Scientist: A lysine sits between two tryptophans on one helix of our target, a DUF4125 family protein from Lachnospiraceae. The target sequence is: MTAQELIGAYDAERPNQIDTGVKLSWIQKVEWMILRETVLTHSNDPRFTPRTKPGEETSAPFDPERYFDTWGLESELLAPPPYEDVYTYYLDMRQALNAGETKRYNQMTSLYNNAMLTFQQYYNRTYRPIKKSKRFLRHECL

The starting design, an 87-residue minibinder, is: SERRRRYRRLLFRYLDLIDEIAREPGSAEIEAEMKRVLRAALALDAPEDFRREAEEFLAEPVRNATPENFRRMDRVAAALLEAARSQ

Predicted complex (target, then binder):
């Protein structure tokens, strides 16, 4: 699922006047949280782990800052279906803030946190956690 | 480019601060940090659209958790994203 497909599905279910660039910035924030807190704390996701095969050059180490250099509407989301609710609930959170709907904001924040936890549990089952080293999450990366 | 990376670091910091002030409304400290981030971005020879949005944000107190202030924060974030992409 791309960011564009997610926005399209969101807008079809919840018509809104929010600029696409704003919604894209919200999705990029969730992607940054997933990359920082989930992907970079695991060692064997083939999308982000350097490896060497017989007859091939060693792949370059993954640079998290460069991940977003080409990121945009056509980018595949880090949380695939059925875990895309992490993005949907975050969009609902931010829309509630923009509308002054404090009760809805709190409700959507709870759903977002639960969706993020569910995705992280899936990720932990699928990929091997590294020891609690923050070599990819140092302050210099922000 | 180096400038693109600096804009992106500032964008992610700014997006984090929006979430922080939403959880701690009225914080003068978080507002000051948001404004510091935007001033740092303006120092990078900022595109006109971003400069306009950032200067409007800097001219007003924004720490109150009003719908208008969150919409202003989001307009600035979108302009900063576009500034980063245009580098």

How do they meet?

Colleague: All structures and binding outcomes here are predictions, not measurements. That lysine is the target's Lys29, flanked by Trp26 and Trp32. The binder's first helix forms salt bridges to it through Asp16 and Asp19, while its Phe12 nestles against the target's Gln28, Trp32 and Phe68. The binder's fourth helix runs from the target's Val22 and Ser25 across to Asn98 and Gly100.

Scientist: What happens with Pro67Leu + Arg71Gln in the binder?

Colleague: That mutant is computed to be strongly unfavorable. In the starting design, these fourth-helix residues cover one patch: Pro67 rests against the target's Ala99 and Gly100, and Arg71 lies along its Asn98, hydrogen bonding to the backbone. The mutant has no reliable placement, so its contacts can't be read. The starting design remains the current lead.

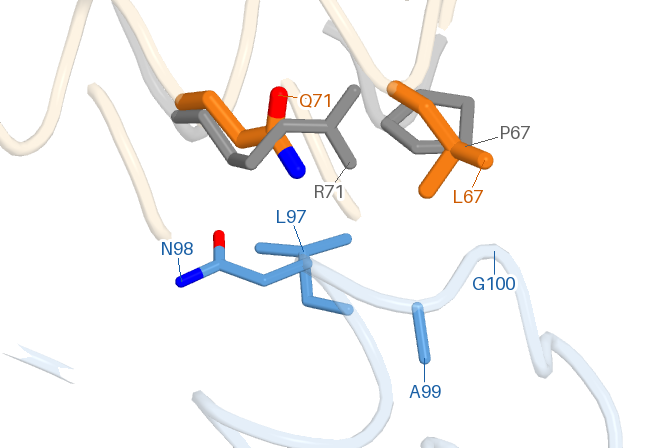
Pro67Leu + Arg71Gln near the target's Asn98, Ala99 and Gly100, with old side chains gray, new ones orange and target residues blue. The close-ups each come from a single predicted structure, whose polar contacts are dashed; some don't hold up in repeat predictions, and the text doesn't count them.

Scientist: And Leu15Lys + Arg71Gln + Leu81Arg?

Colleague: Those are computed to be neutral overall, so the lead stands. Lys15, on the first helix, keeps leucine's contact with the target's Lys29 and adds hydrogen bonds to its Ser25 and Gln28. Arg81, on the fourth, trades the target's Ser25 for Leu24, Gln28 and the Trp71 backbone. The new polar bonds may only repay the cost of shedding water. Gln71 still holds the target's Asn98 backbone, which casts suspicion on Pro67Leu in the previous mutant.

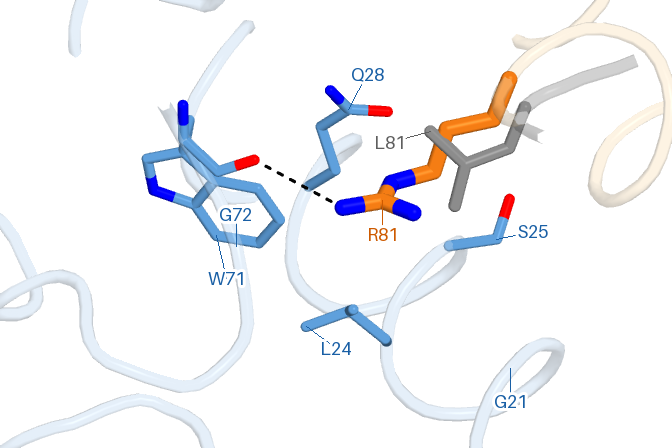
Leu81Arg beside the target's Leu24, Ser25, Gln28 and Trp71.

Scientist: How does Arg23Met + Pro67Leu fare?

Colleague: It is computed to be highly unfavorable. Binder position 23 only grazes the target's Tyr105 with either side chain. Leu67 moves from the target's Ala99 and Gly100 to Asn98 and Ala99, and the binder's Arg71 stops resting against Asn98. Proline's compact, rigid ring probably suits this spot better, though Pro67Leu is never tested alone.

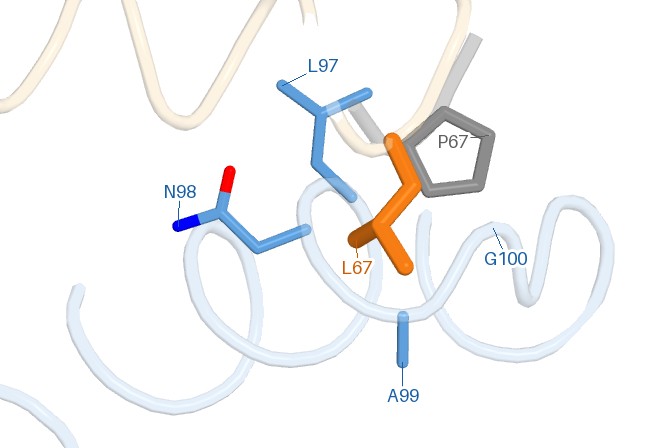
Pro67Leu with the target's Leu97, Asn98, Ala99 and Gly100.

Scientist: What about Arg8Met + Arg71Ala?

Colleague: The pair is computed to be unfavorable. On the first helix, Met8 keeps arginine's contact with the target's Phe68 but gives up the hydrogen bond to that backbone and a salt bridge to its Asp69. Ala71 is too short to reach the target's Asn98, and the binder's Ala78 also leaves the target's Val22. Either swap could be responsible.

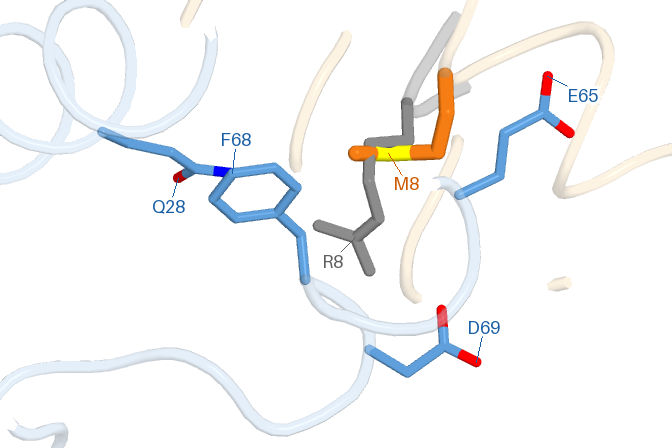
Arg8Met near the target's Glu65, Phe68 and Asp69.

Scientist: Take Phe12Val + Asp19Trp next.

Colleague: Binding is computed to be far less favorable, and no dependable arrangement emerges. Valine has much less surface to offer the target's Trp32 and Phe68. Tryptophan lacks the charge with which Asp19 pairs with the target's Lys29, and may disrupt the hydrogen bond to its Tyr90. Both explanations are inferences from the lead's structure.

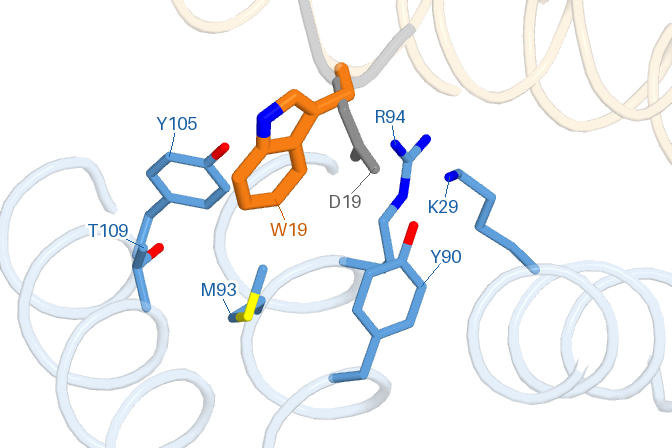
Asp19Trp among the target's Lys29, Tyr90, Arg94 and Tyr105.

Scientist: What does Arg4Leu + Asp16Lys do?

Colleague: It is computed to be unfavorable. Leu4, early in the first helix, loses arginine's contact with the target's Asp69. Asp16 forms salt bridges with the target's Lys29 and Arg36, whereas Lys16 only brushes Lys29. Putting a positive charge beside positive partners is a plausible cost, though the swaps aren't separated.

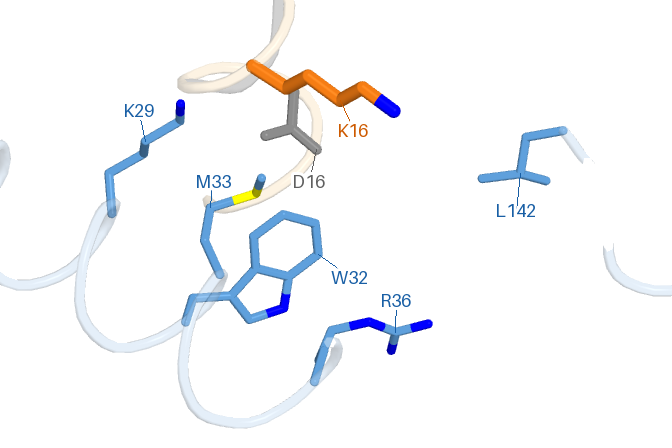
Asp16Lys facing the target's Lys29, Trp32 and Arg36.

Scientist: And Ala22Val + Arg71Glu?

Colleague: Together they are computed to be markedly unfavorable. Val22, on the first helix, meets the target's Leu97 just as alanine does. Glu71 hardly reaches the target's Asn98, and the binder's Pro67 slips from Ala99 toward Asn98. Unlike arginine or glutamine, a charged glutamate side chain cannot donate a hydrogen bond to a backbone carbonyl, which may explain the lost grip.

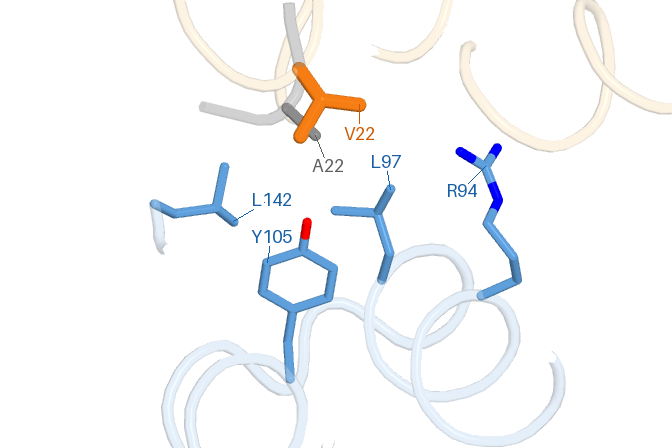
Ala22Val near the target's Arg94, Leu97 and Tyr105.

Scientist: Where does Leu11Tyr + Phe57Val land?

Colleague: This mutant is computed to be favorable and becomes the current lead. Leu11, on the first helix, only skims the target's Gln28, whereas Tyr11 lies against it and forms a hydrogen bond. Tyrosine offers both a flat surface and a polar tip, a good match for an amide. That is the likelier source of the gain, but Val57, away from the target on the third helix, could act indirectly. The binder's Leu81 meanwhile loses touch with the target's Ser25.

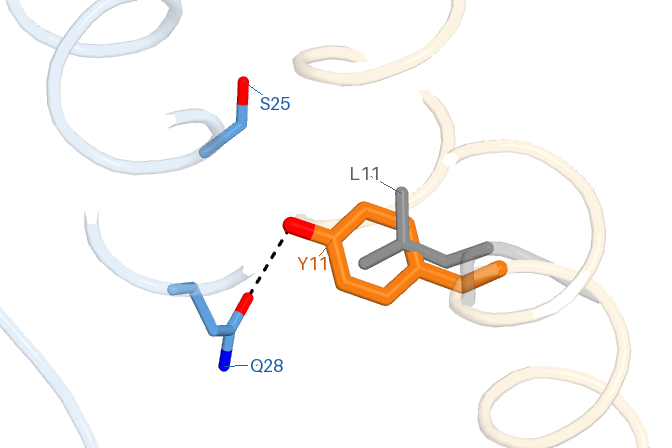
Leu11Tyr beside the target's Ser25 and Gln28.

Scientist: How about Ala41Leu + Ala65Gly + Asn69Phe?

Colleague: The combination is computed to be favorable, and all three swaps carry forward. They sit in the binder's second helix, a loop and the fourth helix, respectively, and none makes lasting contact with the target before or after. Elsewhere, the binder's Arg5 settles against the target's Glu65, and Leu81 regains the target's Ser25. The helices may be positioned better, but the contacts don't reveal how.

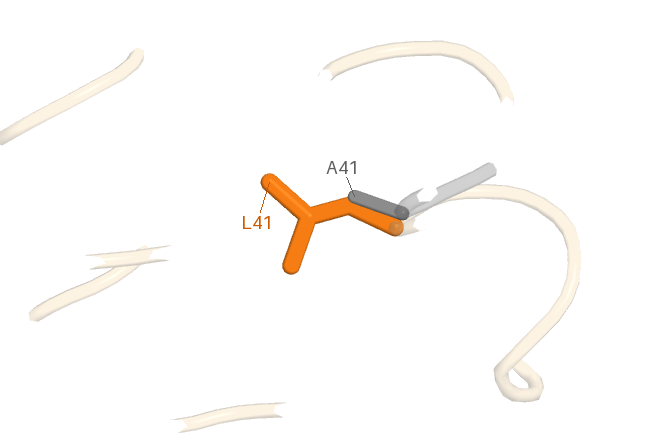
Ala41Leu, with no target residue near enough to draw.

Scientist: What comes of Ile18Phe + Arg71Tyr?

Colleague: Against the new lead, it is computed to be unfavorable. Phe18, on the first helix, leans on the target's Arg94, which isoleucine scarcely reaches. But Tyr71 loses the backbone hydrogen bond and most of the contact with the target's Asn98, and the binder's Pro67 leaves Gly100. A stiff ring seems unable to follow the path that arginine or glutamine takes.

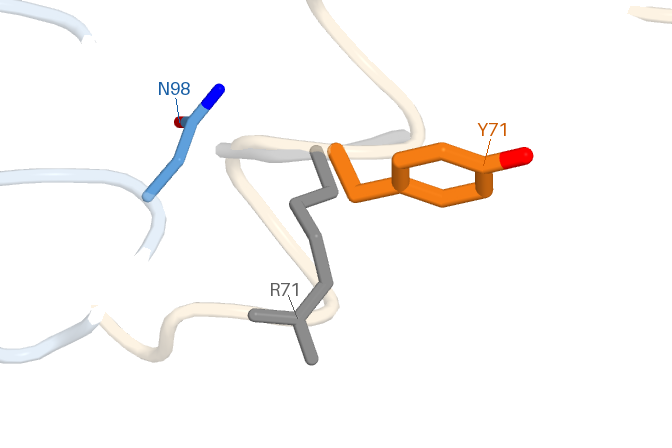
Arg71Tyr next to the target's Asn98.

Scientist: And Tyr11Ala + Phe12Ser?

Colleague: Those swaps are computed to be strongly unfavorable. Ala11 no longer engages the target's Gln28, and Ser12 keeps the target's Trp32 but loses Gln28 and Phe68. The binder's Asp74 and Leu81 also part from the target's Val22 and Leu24, respectively. Removing neighboring rings probably leaves a hollow in the interface.

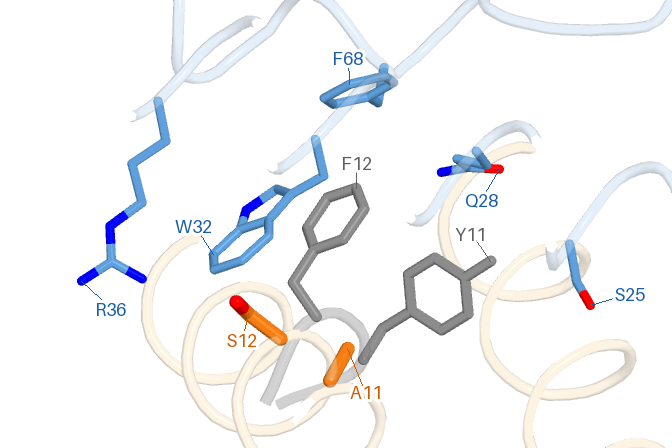
Tyr11Ala + Phe12Ser opposite the target's Gln28, Trp32 and Phe68.

Scientist: What about Arg8Met + Val76Ala?

Colleague: That is computed to be favorable, making it the current lead. Going in, Arg8 forms a salt bridge with the target's Asp69 and bonds to its Glu65 backbone, but also presses against the like-charged Arg66. Met8 merely brushes the target's Phe68, so relief from repulsion may outweigh the lost bonds. Position 76, on the fourth helix, stays off the target but could matter indirectly. This result points to Arg71Ala as the earlier problem, although the background has changed.

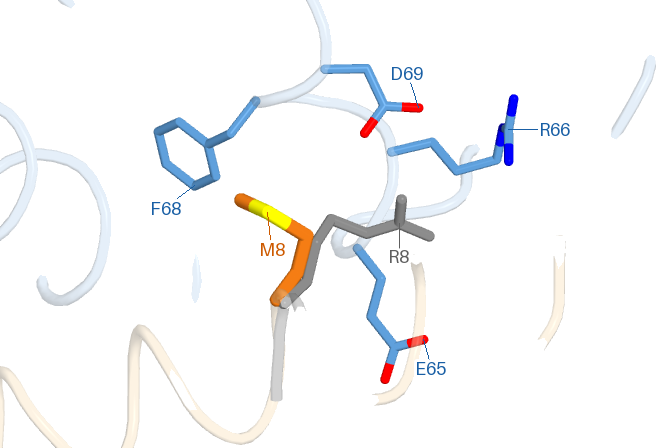
Arg8Met with the target's Glu65, Arg66, Phe68 and Asp69.

Scientist: How does Leu15Phe + Phe70Tyr do?

Colleague: It is computed to be very unfavorable. Phe15 extends leucine's contact with the target's Lys29 to Ser25 and Trp26, while the binder's Asp16 loses a hydrogen bond to the target's Trp32. Tyr70, on the fourth helix, meets the target's Leu97 as phenylalanine does. The contacts don't explain so large a drop. Since flexible lysine appears tolerated at 15, a rigid ring may crowd the spot, or the new hydroxyl at 70 may be poorly accommodated.

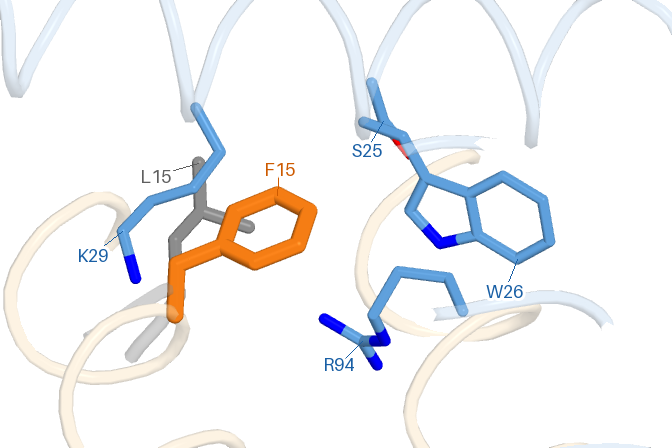
Leu15Phe among the target's Ser25, Trp26 and Lys29.

Scientist: What of Arg4Tyr + Ala84Leu?

Colleague: The mutant is computed to be sharply unfavorable, and the binder shifts position. Tyr4 exchanges arginine's salt bridge with the target's Asp69 for hydrogen bonds to its Gln28 and the Phe68 backbone. Leu84, late in the fourth helix, loses alanine's faint touch on that Asp69. The binder's Arg5 switches from the target's Glu65 to Asp69, and Tyr11 loses its bond to Gln28. The new contacts apparently come at the expense of established ones.

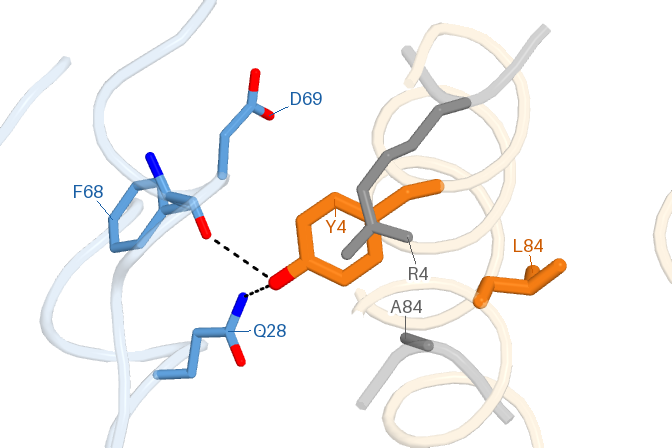
Arg4Tyr + Ala84Leu near the target's Gln28, Phe68 and Asp69, with the old binder overlaid on the new pose.

Scientist: And Arg4Gln + Tyr11Phe + Phe12Tyr?

Colleague: That set is computed to be heavily unfavorable, with no trustworthy docking to inspect. Gln4 removes the charge facing the target's Asp69, Phe11 removes a hydroxyl beside its Gln28, and Tyr12 adds one near its Trp32 and Phe68. Any of these small chemical changes could contribute.

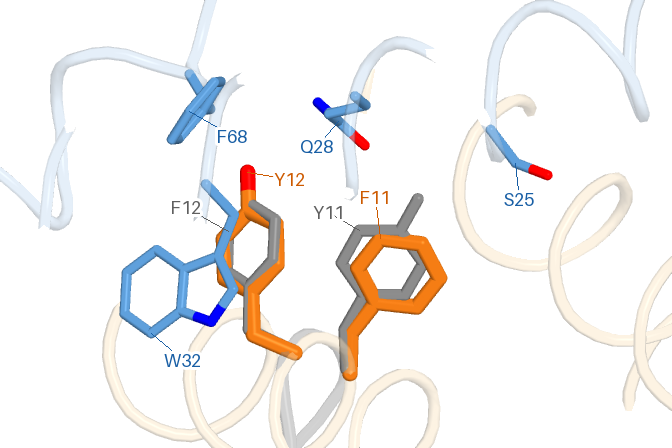
Tyr11Phe + Phe12Tyr overlaid on the earlier design's pose, beside the target's Gln28, Trp32 and Phe68.

Scientist: What happens with Tyr11Leu + Glu24Asp?

Colleague: It is computed to be unfavorable. Restoring leucine forfeits both the hydrogen bond and the snug contact with the target's Gln28, even though the binder's Leu81 now reaches that residue. Position 24 is in a binder loop and stays clear of the target. This strengthens the case that tyrosine drives the earlier gain.

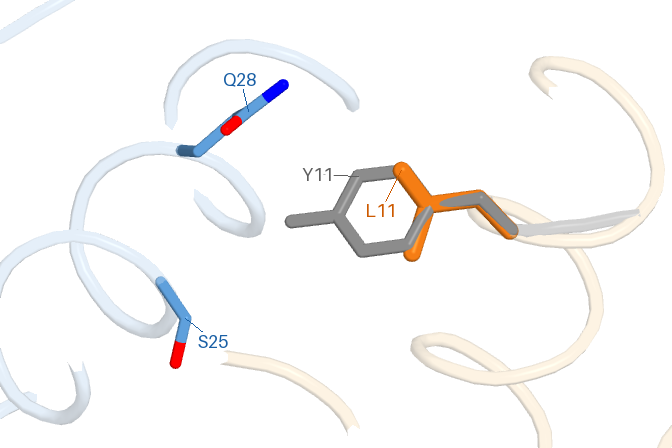
Tyr11Leu near the target's Ser25 and Gln28.

Scientist: And Tyr11Trp + Ala84Ile?

Colleague: The effect is computed to be neutral, so the lead is unchanged. Trp11 keeps a hydrogen bond to the target's Gln28, though it fits less closely, and Ile84 stays off the target. The binder's Asp74 and Arg85 gain contact with the target's Val22 and Leu24, respectively, while Asp19 loses a salt bridge to its Arg94. Another hydrogen-bonding ring seems able to stand in for tyrosine.

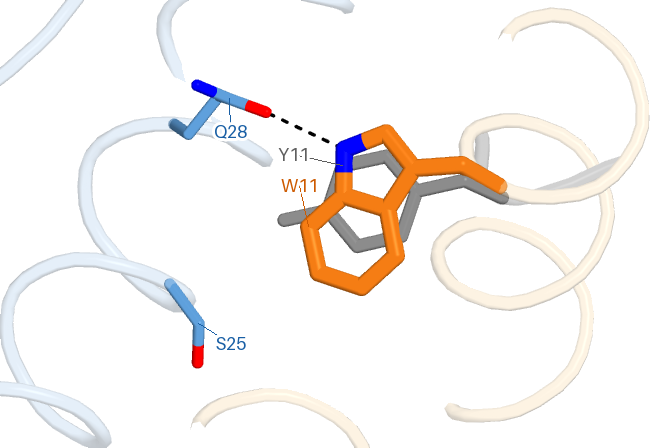
Tyr11Trp beside the target's Ser25 and Gln28.

Scientist: Which design comes out best overall?

Colleague: The one carrying Arg8Met + Leu11Tyr + Ala41Leu + Phe57Val + Ala65Gly + Asn69Phe + Val76Ala. It is computed to be far more favorable than the start, with a confidently modelled interface. Its sequence is: SERRRRYMRLYFRYLDLIDEIAREPGSAEIEAEMKRVLRALLALDAPEDFRREAEEVLAEPVRNGTPEFFRRMDRAAAALLEAARSQ

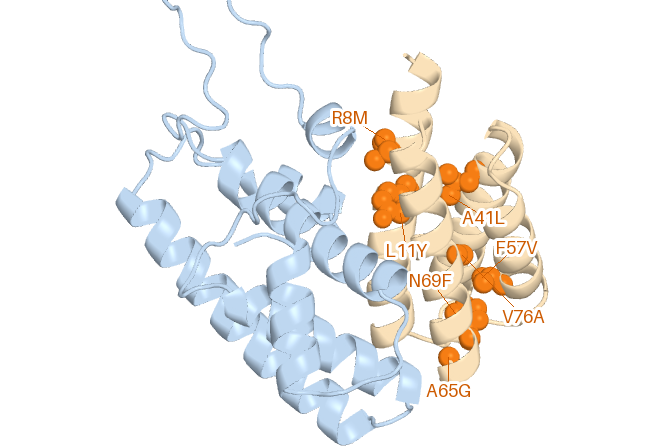
The final complex, with the target pale blue, the binder pale orange and side chains that differ from the start as orange spheres.

Scientist: So what does this target want from a binder?

Colleague: Every mutant combines swaps, so individual preferences remain inferences. On the binder's first helix, the predictions favor a hydrogen-bonding ring at 11 for the target's Gln28, and phenylalanine at 12 against its Trp32 and Phe68. They favor acids at 16 and 19 around the target's Lys29, and arginines at 4, 5 and 9 facing its Asp69 and Glu65. Uncharged methionine appears to suit position 8, where arginine can run into the target's Arg66.

On the fourth helix, they favor proline at 67 and a flexible hydrogen-bond donor at 71 for the target's Asn98 backbone. The binder's Phe70 covers the target's Leu97, and its Asp74 ties together the target's Trp26, Arg94 and Asn98, though no mutant tests that aspartate.

The predictions argue against shrinking the rings at 11 and 12, removing the charges at 4, 16 or 19, placing leucine at 67, or using alanine, glutamate or tyrosine at 71. Extra bulk at 15 is suspect too. Added contacts alone don't ensure better predicted binding, especially when they displace existing ones.